# Nanobody substitutions against a polysaccharide deacetylase family protein

The target is a polysaccharide deacetylase family protein from Enterobacterales.

Target sequence, possibly a single domain: MKRIHLSFDDGPHPVNTLQILETLKEYNIKATFFVLGERVKNYGSIVEEIIAEGHRVGNHTYDHKDLTTLSEQEITDEIRTTEKLIAQHAPVDHIIRPPYGSRNTKVNNGACNLNCVSACF

Starting nanobody, numbered sequentially along the chain: EVQLVESGGGLVQPGGSLRLSCAASGRTSSIDFMGWFRQAPGQEREFVALINLDKDVPDYSDSAKGRFTISRDNAKNTVYLQMNSLKPEDTGVYFCAAVARRRLRYAYWGQGTQVTVSS

Co-folded model of the target and the binder:
Amino acid sequence: MKRIHLSFDDGPHPVNTLQILETLKEYNIKATFFVLGERVKNYGSIVEEIIAEGHRVGNHTYDHKDLTTLSEQEITDEIRTTEKLIAQHAPVDHIIRPPYGSRNTKVNNGACNLNCVSACF
Amino acid sequence: EVQLVESGGGLVQPGGSLRLSCAASGRTSSIDFMGWFRQAPGQEREFVALINLDKDVPDYSDSAKGRFTISRDNAKNTVYLQMNSLKPEDTGVYFCAAVARRRLRYAYWGQGTQVTVSS
């Protein structure tokens, strides 16, 4: 039996995310929202709405950098900073989706330093 | 209940500037974000700019970045949109809008103010 998992990146956005939430509610669909830390700083109340509607929130790094261009410490900082911002508004799920789908040993090591579950890419 | 009243629209030459104002009244403590949308004839309303009222952090559409600045006057419950380097493509009705706390959508809208950029 195959399952389809719906997810959205790069939010929260003050227009698009609210439109997506309304549509998901209409169809009674749950999804995962991979959010950017820099946007959570401004739109934490939208993260709270995502959770209140029964969806999940994941980590899409702070500012959408290609993690393969960063050091392990910079990767850890991107993920940790975003995790702390998410935690102000939502349960921390320890799932991450790297920007551009970019991964390597260095990215995996940075995520492991934070007990983050590499979600997949 | 919240009422939003826009002002500051008008006719301006390309390259010119206008400053829009939106005064909020009523239960303004229930508002998380305030901002601006615009609508040209025959088109859908489009996002222009928004500001988080608690954190004073703005957000802009791509077309607004670098040319428009959103700001607020804490004492007057007023949000401003400073529009510089105006282009004919900026012509339209500019609506003030607000996102209420615990709502899934924009809950409050003004009547709009016309901005016309023409020679």

The structures here are computed rather than measured, so read every effect on binding as a prediction.

## Valine 99 to leucine

Q: Is valine 99 to leucine neutral for binding?

A: No, it is predicted to be beneficial, and the mutant becomes the incumbent. In the binder's CDR3 loop, Val99 has no steady contact, whereas Leu99 grazes target Pro14 and Leu18. The benefit may be indirect: binder Leu104 moves from target Glu49 to Leu18, and binder Arg105 settles against Leu18 and Leu21, although binder Tyr106 loses its hydrogen bond to the Pro14 backbone.

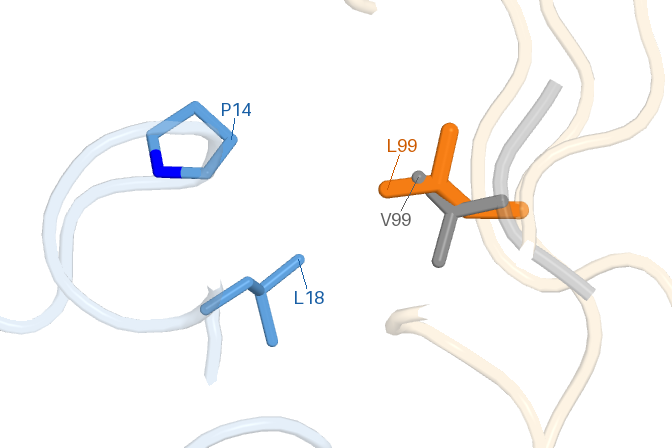
Valine 99 to leucine, with the old side chain gray, the new one orange, and target Pro14 and Leu18 blue. Only one of the repeated predictions is pictured each time, with dashes for its possible hydrogen bonds; the text goes by what most predictions agree on, which may be fewer bonds.

## Aspartate 32 to glutamate

Q: Is aspartate 32 to glutamate favourable or unfavourable?

A: Favourable, as modelled, and it is kept. Either CDR1 residue hydrogen-bonds to target Ser45. Glutamate's extra reach may let the binder sit more comfortably, since binder Lys55 gains a hydrogen bond to the target's Lys41 backbone.

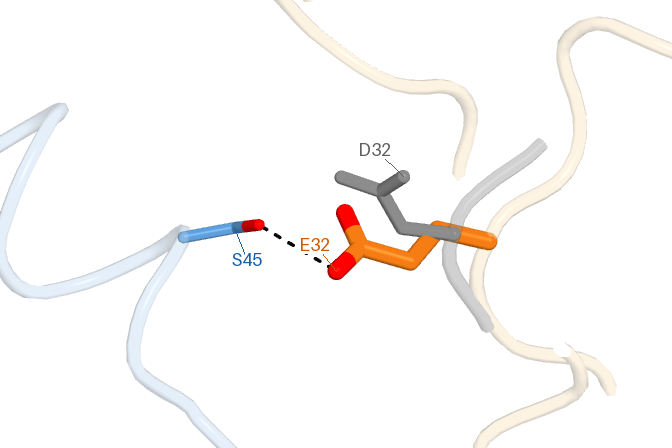
Aspartate 32 to glutamate, beside target Ser45.

## Leucine 104 to alanine

Q: What does leucine 104 to alanine do to affinity?

A: It lowers predicted affinity, so the incumbent stays. Leu104 in CDR3 lies against target Leu18, Ser45 and Ile46, while alanine reaches only Leu18. The lost packing probably explains the cost.

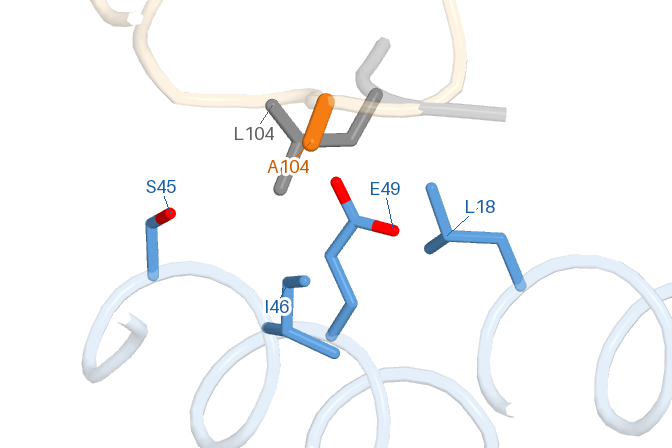
Leucine 104 to alanine, with target Leu18, Ser45, Ile46 and Glu49.

## Proline 58 to threonine

Q: Is this mutant a stronger binder?

A: No, it is predicted to be weaker and is dropped. Either CDR2 residue only brushes target Asn42, but hydrogen bonds disappear from binder Asn52 to that residue's side chain and from binder Lys55 to target Lys41. Proline's rigidity may help position the loop in this pose.

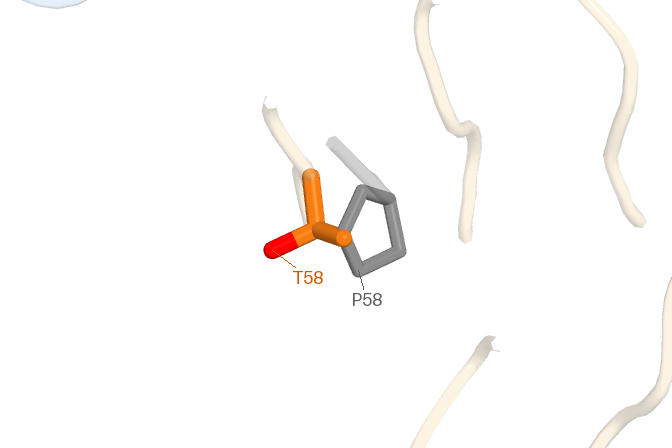
Proline 58 to threonine, with no target residue close enough to draw.

## Proline 58 to glutamine and arginine 105 to tyrosine

Q: Does this pair sacrifice binding strength?

A: Yes, predicted strength falls, and neither is kept. Binder Tyr105 hydrogen-bonds to target Glu53 and avoids arginine's like-charge approach to Lys25, but forfeits salt bridges to Glu22, Glu49 and Glu53. Binder position 58 still skims target Asn42, whose side-chain bond to binder Asn52 disappears. Either substitution could be responsible.

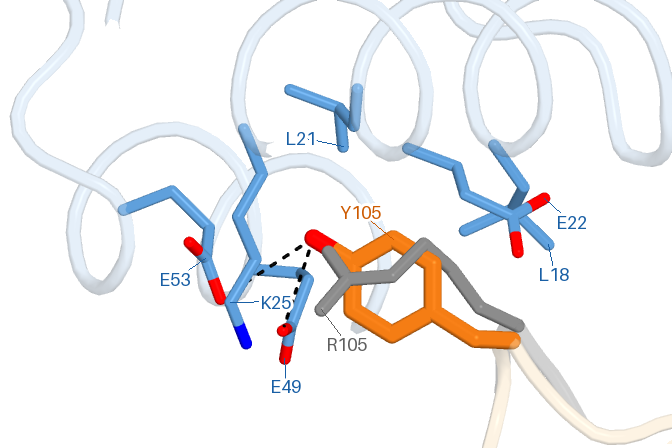
Arginine 105 to tyrosine, with target Leu18, Leu21, Glu22, Lys25, Glu49 and Glu53.

## Leucine 99 to methionine

Q: How does this mutant fare against the incumbent?

A: About equally in the prediction, so Leu99 stays. Both side chains lightly touch target Pro14 and Leu18, suggesting that either long hydrophobic residue suits this spot.

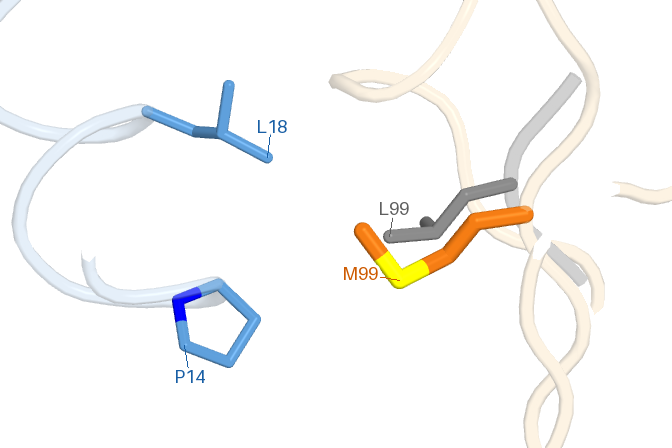
Leucine 99 to methionine, near target Pro14 and Leu18.

## Glutamate 32 to aspartate and asparagine 52 to alanine

Q: Is this pair neutral for binding?

A: No, it is predicted to be highly detrimental and is discarded. Binder Asp32 keeps the bond to target Ser45 but reverses an earlier gain. Binder Ala52 merely rests on target Asn42, where asparagine hydrogen-bonds to both backbone and side chain, and binder Lys55 loses its backbone bond. Both substitutions may contribute.

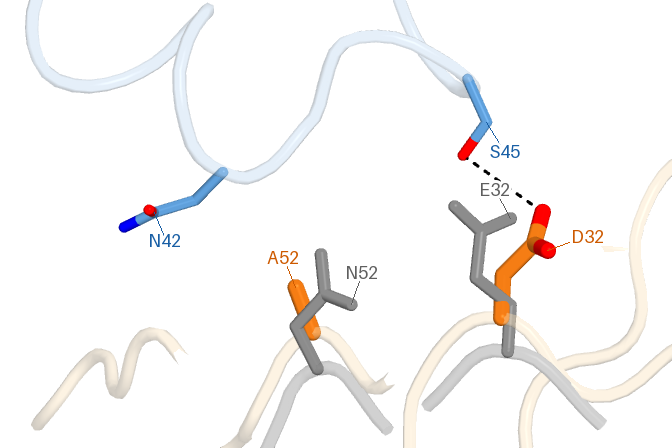
Glutamate 32 to aspartate and asparagine 52 to alanine, with target Asn42 and Ser45.

## Aspartate 59 to threonine

Q: Is aspartate 59 to threonine favourable or unfavourable?

A: Strongly unfavourable, as computed, so Asp59 remains in CDR2. Threonine preserves the hydrogen bond and packing with target Tyr43 but, being uncharged, cannot form the salt bridge to Arg39. That loss probably matters, alongside hydrogen bonds lost by binder Asn52 and Lys55.

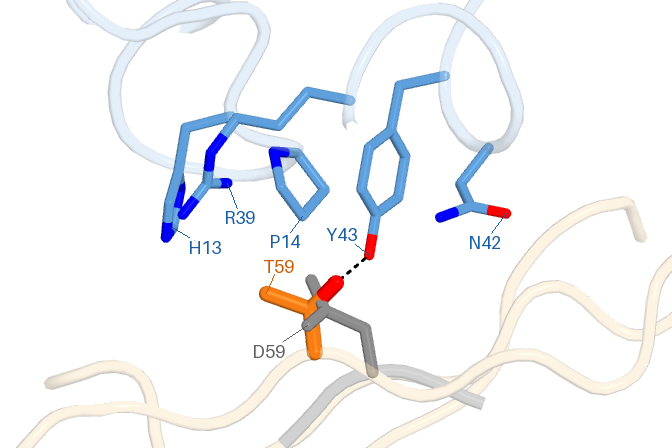
Aspartate 59 to threonine, with target His13, Pro14, Arg39, Asn42 and Tyr43.

## Leucine 99 to valine

Q: What does leucine 99 to valine do to affinity?

A: It lowers expected affinity, and Leu99 stays. Valine packs against target Leu18, which leucine only grazes, and binder Trp109 meets target Val15. However, binder Leu104 loses its hold on target Leu18, Ser45 and Ile46, again suggesting that position 99 acts through the surrounding loop.

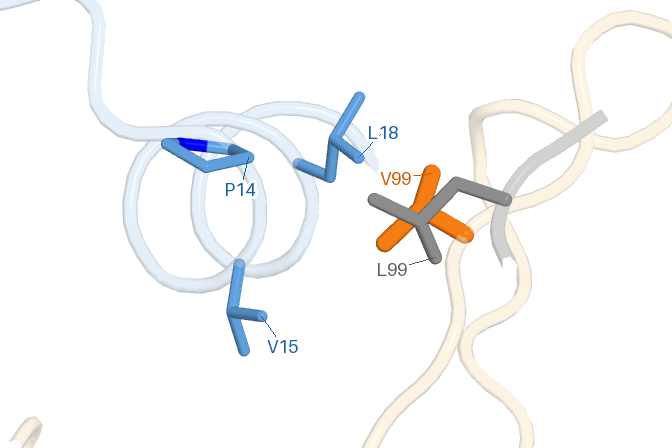
Leucine 99 to valine, with target Pro14, Val15 and Leu18.

## Leucine 50 to tryptophan

Q: Is this mutant a stronger binder?

A: No, it is modelled as weaker and is set aside. Leu50 in CDR2 touches target Pro14, and tryptophan extends to Val15 and Tyr43 as well. Its bulk may displace other contacts: binder Asn52 loses its bond to the target's Asn42 side chain, and binder Arg105 leaves target Leu18.

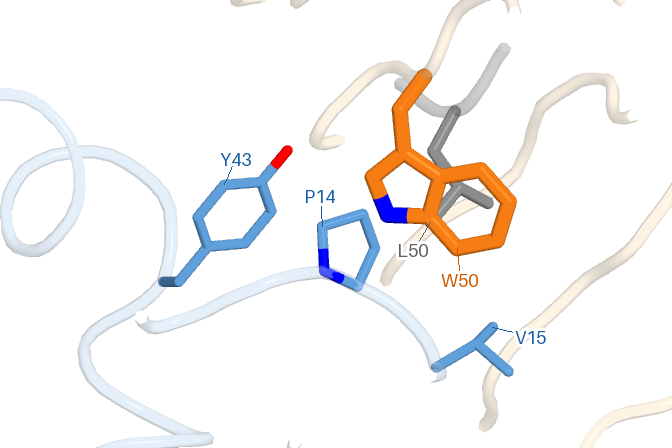
Leucine 50 to tryptophan, with target Pro14, Val15 and Tyr43.

## Leucine 104 to alanine and tyrosine 106 to tryptophan

Q: Does this pair sacrifice binding strength?

A: No, predicted strength improves, and this mutant becomes the incumbent. Binder Tyr106 scarcely reaches target Glu22, whereas Trp106 hydrogen-bonds to the Pro14 backbone and covers Val15, a good match for an indole's NH and broad nonpolar face. Binder position 104 trades target Leu18, Ser45 and Ile46 for Glu49.

The pose also shifts. Binder Asp59 exchanges its salt bridge with target Arg39 for a hydrogen bond to His13, and binder Phe33 meets target Pro14. Binder Lys55 moves from target Lys41 to Asn42, which loses its side-chain bond to binder Asn52. Because Ala104 alone is detrimental, Trp106 probably drives the gain.

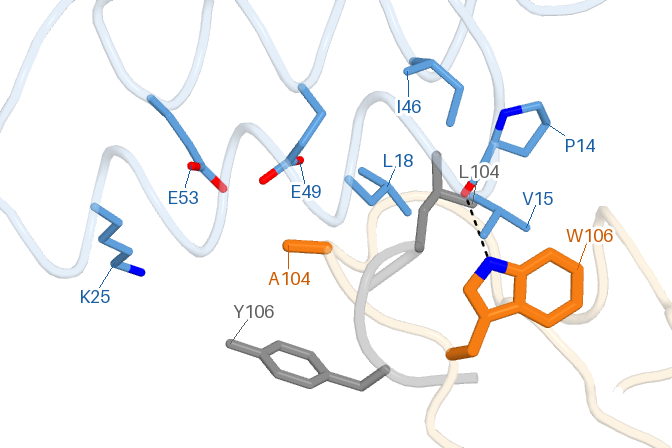
Leucine 104 to alanine and tyrosine 106 to tryptophan, with target residues including Pro14, Val15, Leu18 and Glu49.

## Valine 57 to phenylalanine and arginine 105 to tyrosine

Q: How does this mutant compare with the incumbent?

A: It is predicted to fare about equally and is not adopted. Binder Phe57 adds target Tyr43 to valine's Asn42 contact, and binder Asp59 regains target Arg39 and Tyr43, without evident benefit. Binder Arg105, like tyrosine, now only grazes target Leu18, so replacing it costs no salt bridges.

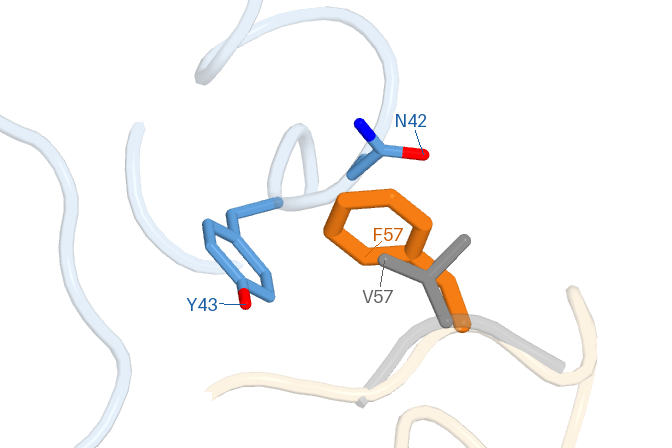
Valine 57 to phenylalanine, with target Asn42 and Tyr43.

## Aspartate 59 to tyrosine

Q: Is aspartate 59 to tyrosine neutral for binding?

A: No, it is computed to be detrimental and is dropped. Tyrosine retains the hydrogen bond to target His13 and adds packing against Pro14. Its ring may crowd the interface, since binder Phe33, Phe47 and Asn52 lose contacts with target Pro14, His13 and Asn42, respectively.

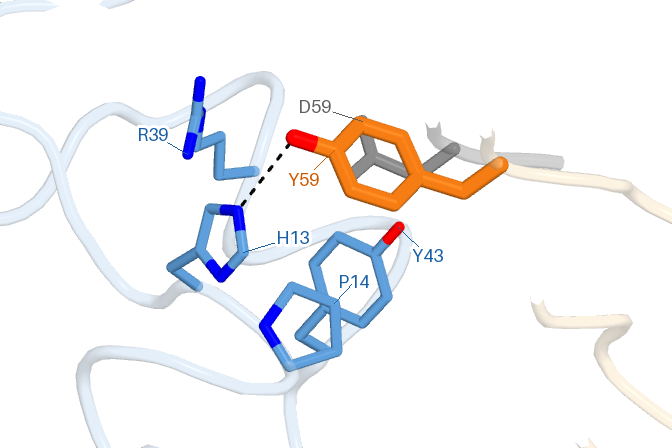
Aspartate 59 to tyrosine, with target His13, Pro14, Arg39 and Tyr43.

## Valine 57 to isoleucine and arginine 105 to methionine

Q: Is this pair favourable or unfavourable?

A: Unfavourable in the prediction, so the incumbent stands. Binder position 57 still rests on target Asn42, and 105 still brushes target Leu18. Binder Lys55 loses its Asn42 packing, but the contacts offer no clear explanation.

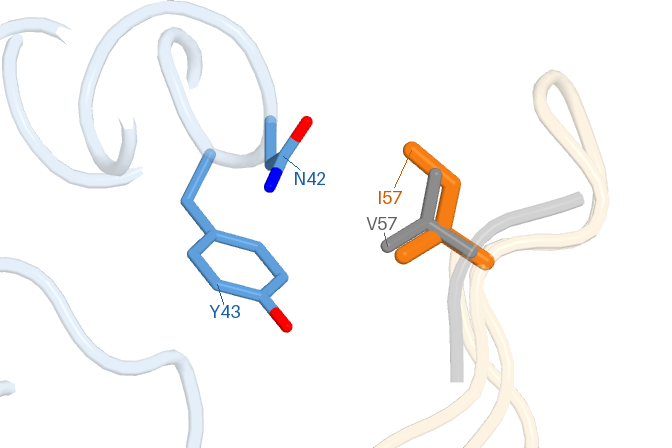
Valine 57 to isoleucine, with target Asn42 and Tyr43.

## Aspartate 59 to tryptophan

Q: What does aspartate 59 to tryptophan do to affinity?

A: It lowers modelled affinity, so Asp59 stays. Tryptophan replaces the hydrogen bond to target His13 with packing across His13, Pro14, Arg39 and Tyr43. Binder Arg103 gains a salt bridge to target Glu49, but binder Phe33, Lys55 and Ala104 lose packing. Bulk here again seems disruptive.

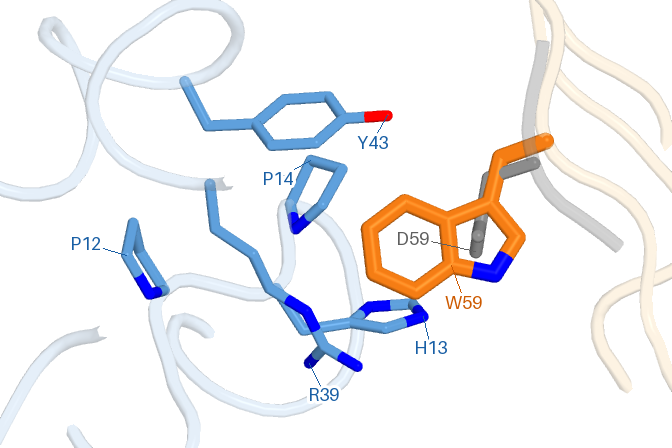
Aspartate 59 to tryptophan, with target Pro12, His13, Pro14, Arg39 and Tyr43.

## Asparagine 52 to alanine and proline 58 to threonine

Q: Is this mutant a stronger binder?

A: No, it is expected to bind about as well and is not kept. Binder Ala52 gives up the hydrogen bond to the target's Asn42 backbone, but binder Lys55 forms one instead, perhaps compensating. Binder Thr58, like proline, skims target Tyr43. Both positions may matter less in the shifted pose.

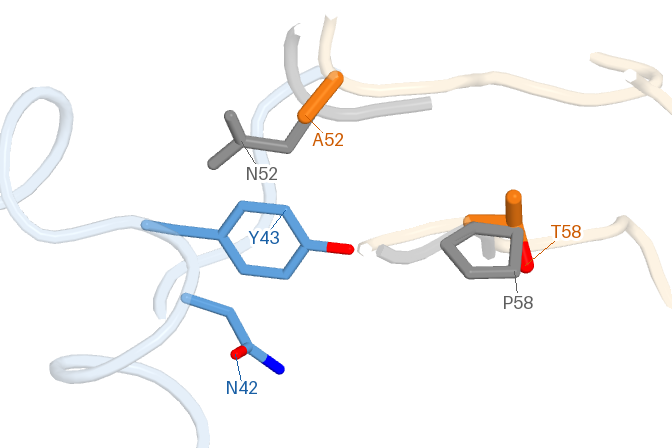
Asparagine 52 to alanine and proline 58 to threonine, with target Asn42 and Tyr43.

## Tryptophan 106 to leucine

Q: Does tryptophan 106 to leucine sacrifice binding strength?

A: Yes, predicted strength falls sharply, and Trp106 stays. Leucine's smaller side chain cannot hydrogen-bond to target Pro14 and makes no steady contact. The pose shifts, and binder Phe33 and Phe47 leave target Pro14 and Val15, respectively. Although binder Asp59 recovers its salt bridge, the binder appears to have lost an anchor.

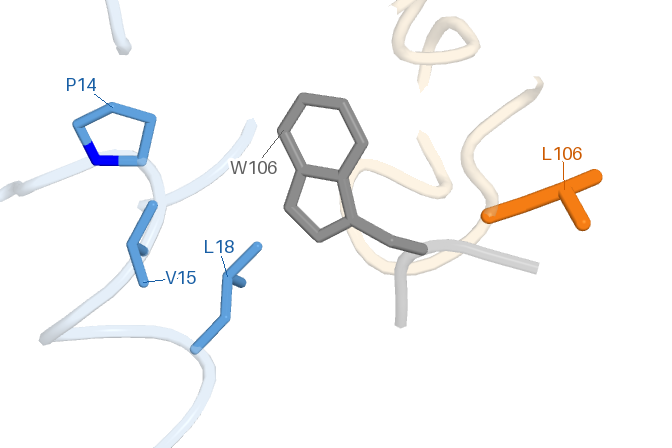
Tryptophan 106 to leucine, with target Pro14, Val15 and Leu18.

## Leucine 53 to tryptophan

Q: Briefly, how does this mutant fare against the incumbent?

A: About equally, as modelled, so Leu53 remains. Neither CDR2 side chain steadily touches the target, which probably explains the tolerance. Binder Lys55 simply swaps target Asn42 for the Lys41 backbone.

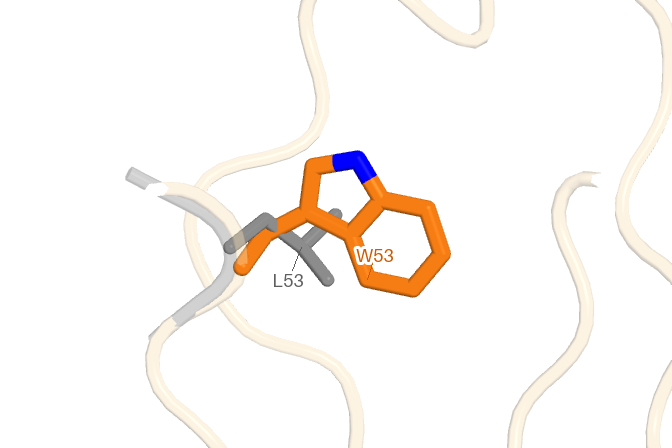
Leucine 53 to tryptophan, with no target residue near enough to show.

## Asparagine 52 to alanine and alanine 104 to leucine

Q: Is this pair neutral for binding?

A: Yes, it is predicted to be neutral, and the incumbent stays. Binder Ala52 loses the backbone bond to target Asn42, while binder Leu104 contacts target Leu21 and Glu53 instead of Glu49. New salt bridges, from binder Arg102 to target Glu48 and binder Arg105 to target Glu22, may offset the loss.

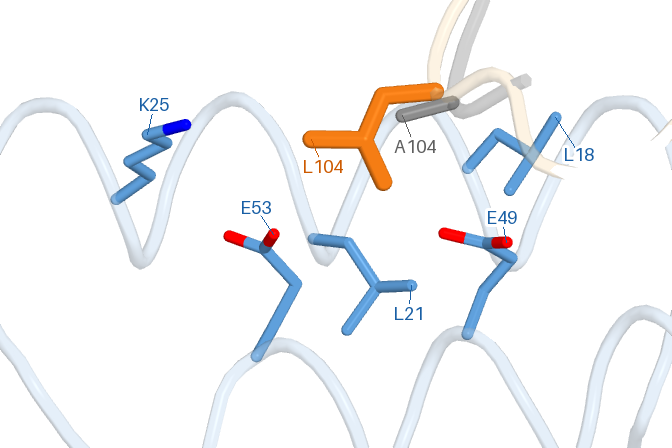
Alanine 104 to leucine, with target Leu18, Leu21, Lys25, Glu49 and Glu53.

## What the predictions favour

The best design combines aspartate 32 to glutamate, valine 99 to leucine, leucine 104 to alanine and tyrosine 106 to tryptophan. It is predicted to bind far better than the starting nanobody, with moderate confidence in the modelled interface.

Final sequence: EVQLVESGGGLVQPGGSLRLSCAASGRTSSIEFMGWFRQAPGQEREFVALINLDKDVPDYSDSAKGRFTISRDNAKNTVYLQMNSLKPEDTGVYFCAALARRRARWAYWGQGTQVTVSS

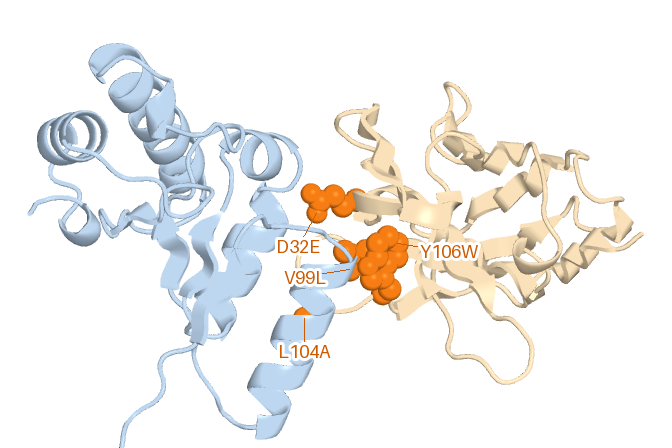
The final complex, with the target pale blue, the binder pale orange and the substituted side chains as orange spheres.

The predictions favour a binder that covers target Pro14 and Val15 with nonpolar side chains. Binder Trp106 appears central, combining packing with a backbone hydrogen bond, and Phe33, Leu50 and framework Phe37 and Phe47 share the patch. Binder position 99 prefers leucine or methionine to valine near target Leu18. Alanine at 104 is accommodated alongside Trp106 but is costly on its own.

Among the binder's polar contacts, the predictions favour glutamate at 32, facing target Ser45, and aspartate at 59, facing target His13 or Arg39 depending on the pose. Binder Asn52, Lys55 and Val57 gather around target Asn42, with some tolerance for change in the final pose.

The substitutions to avoid are leucine at 106, threonine or large aromatics at 59 and, at least in the earlier pose, tryptophan at 50. Extra packing by one side chain seems to be a poor trade when it dislodges that residue's neighbours.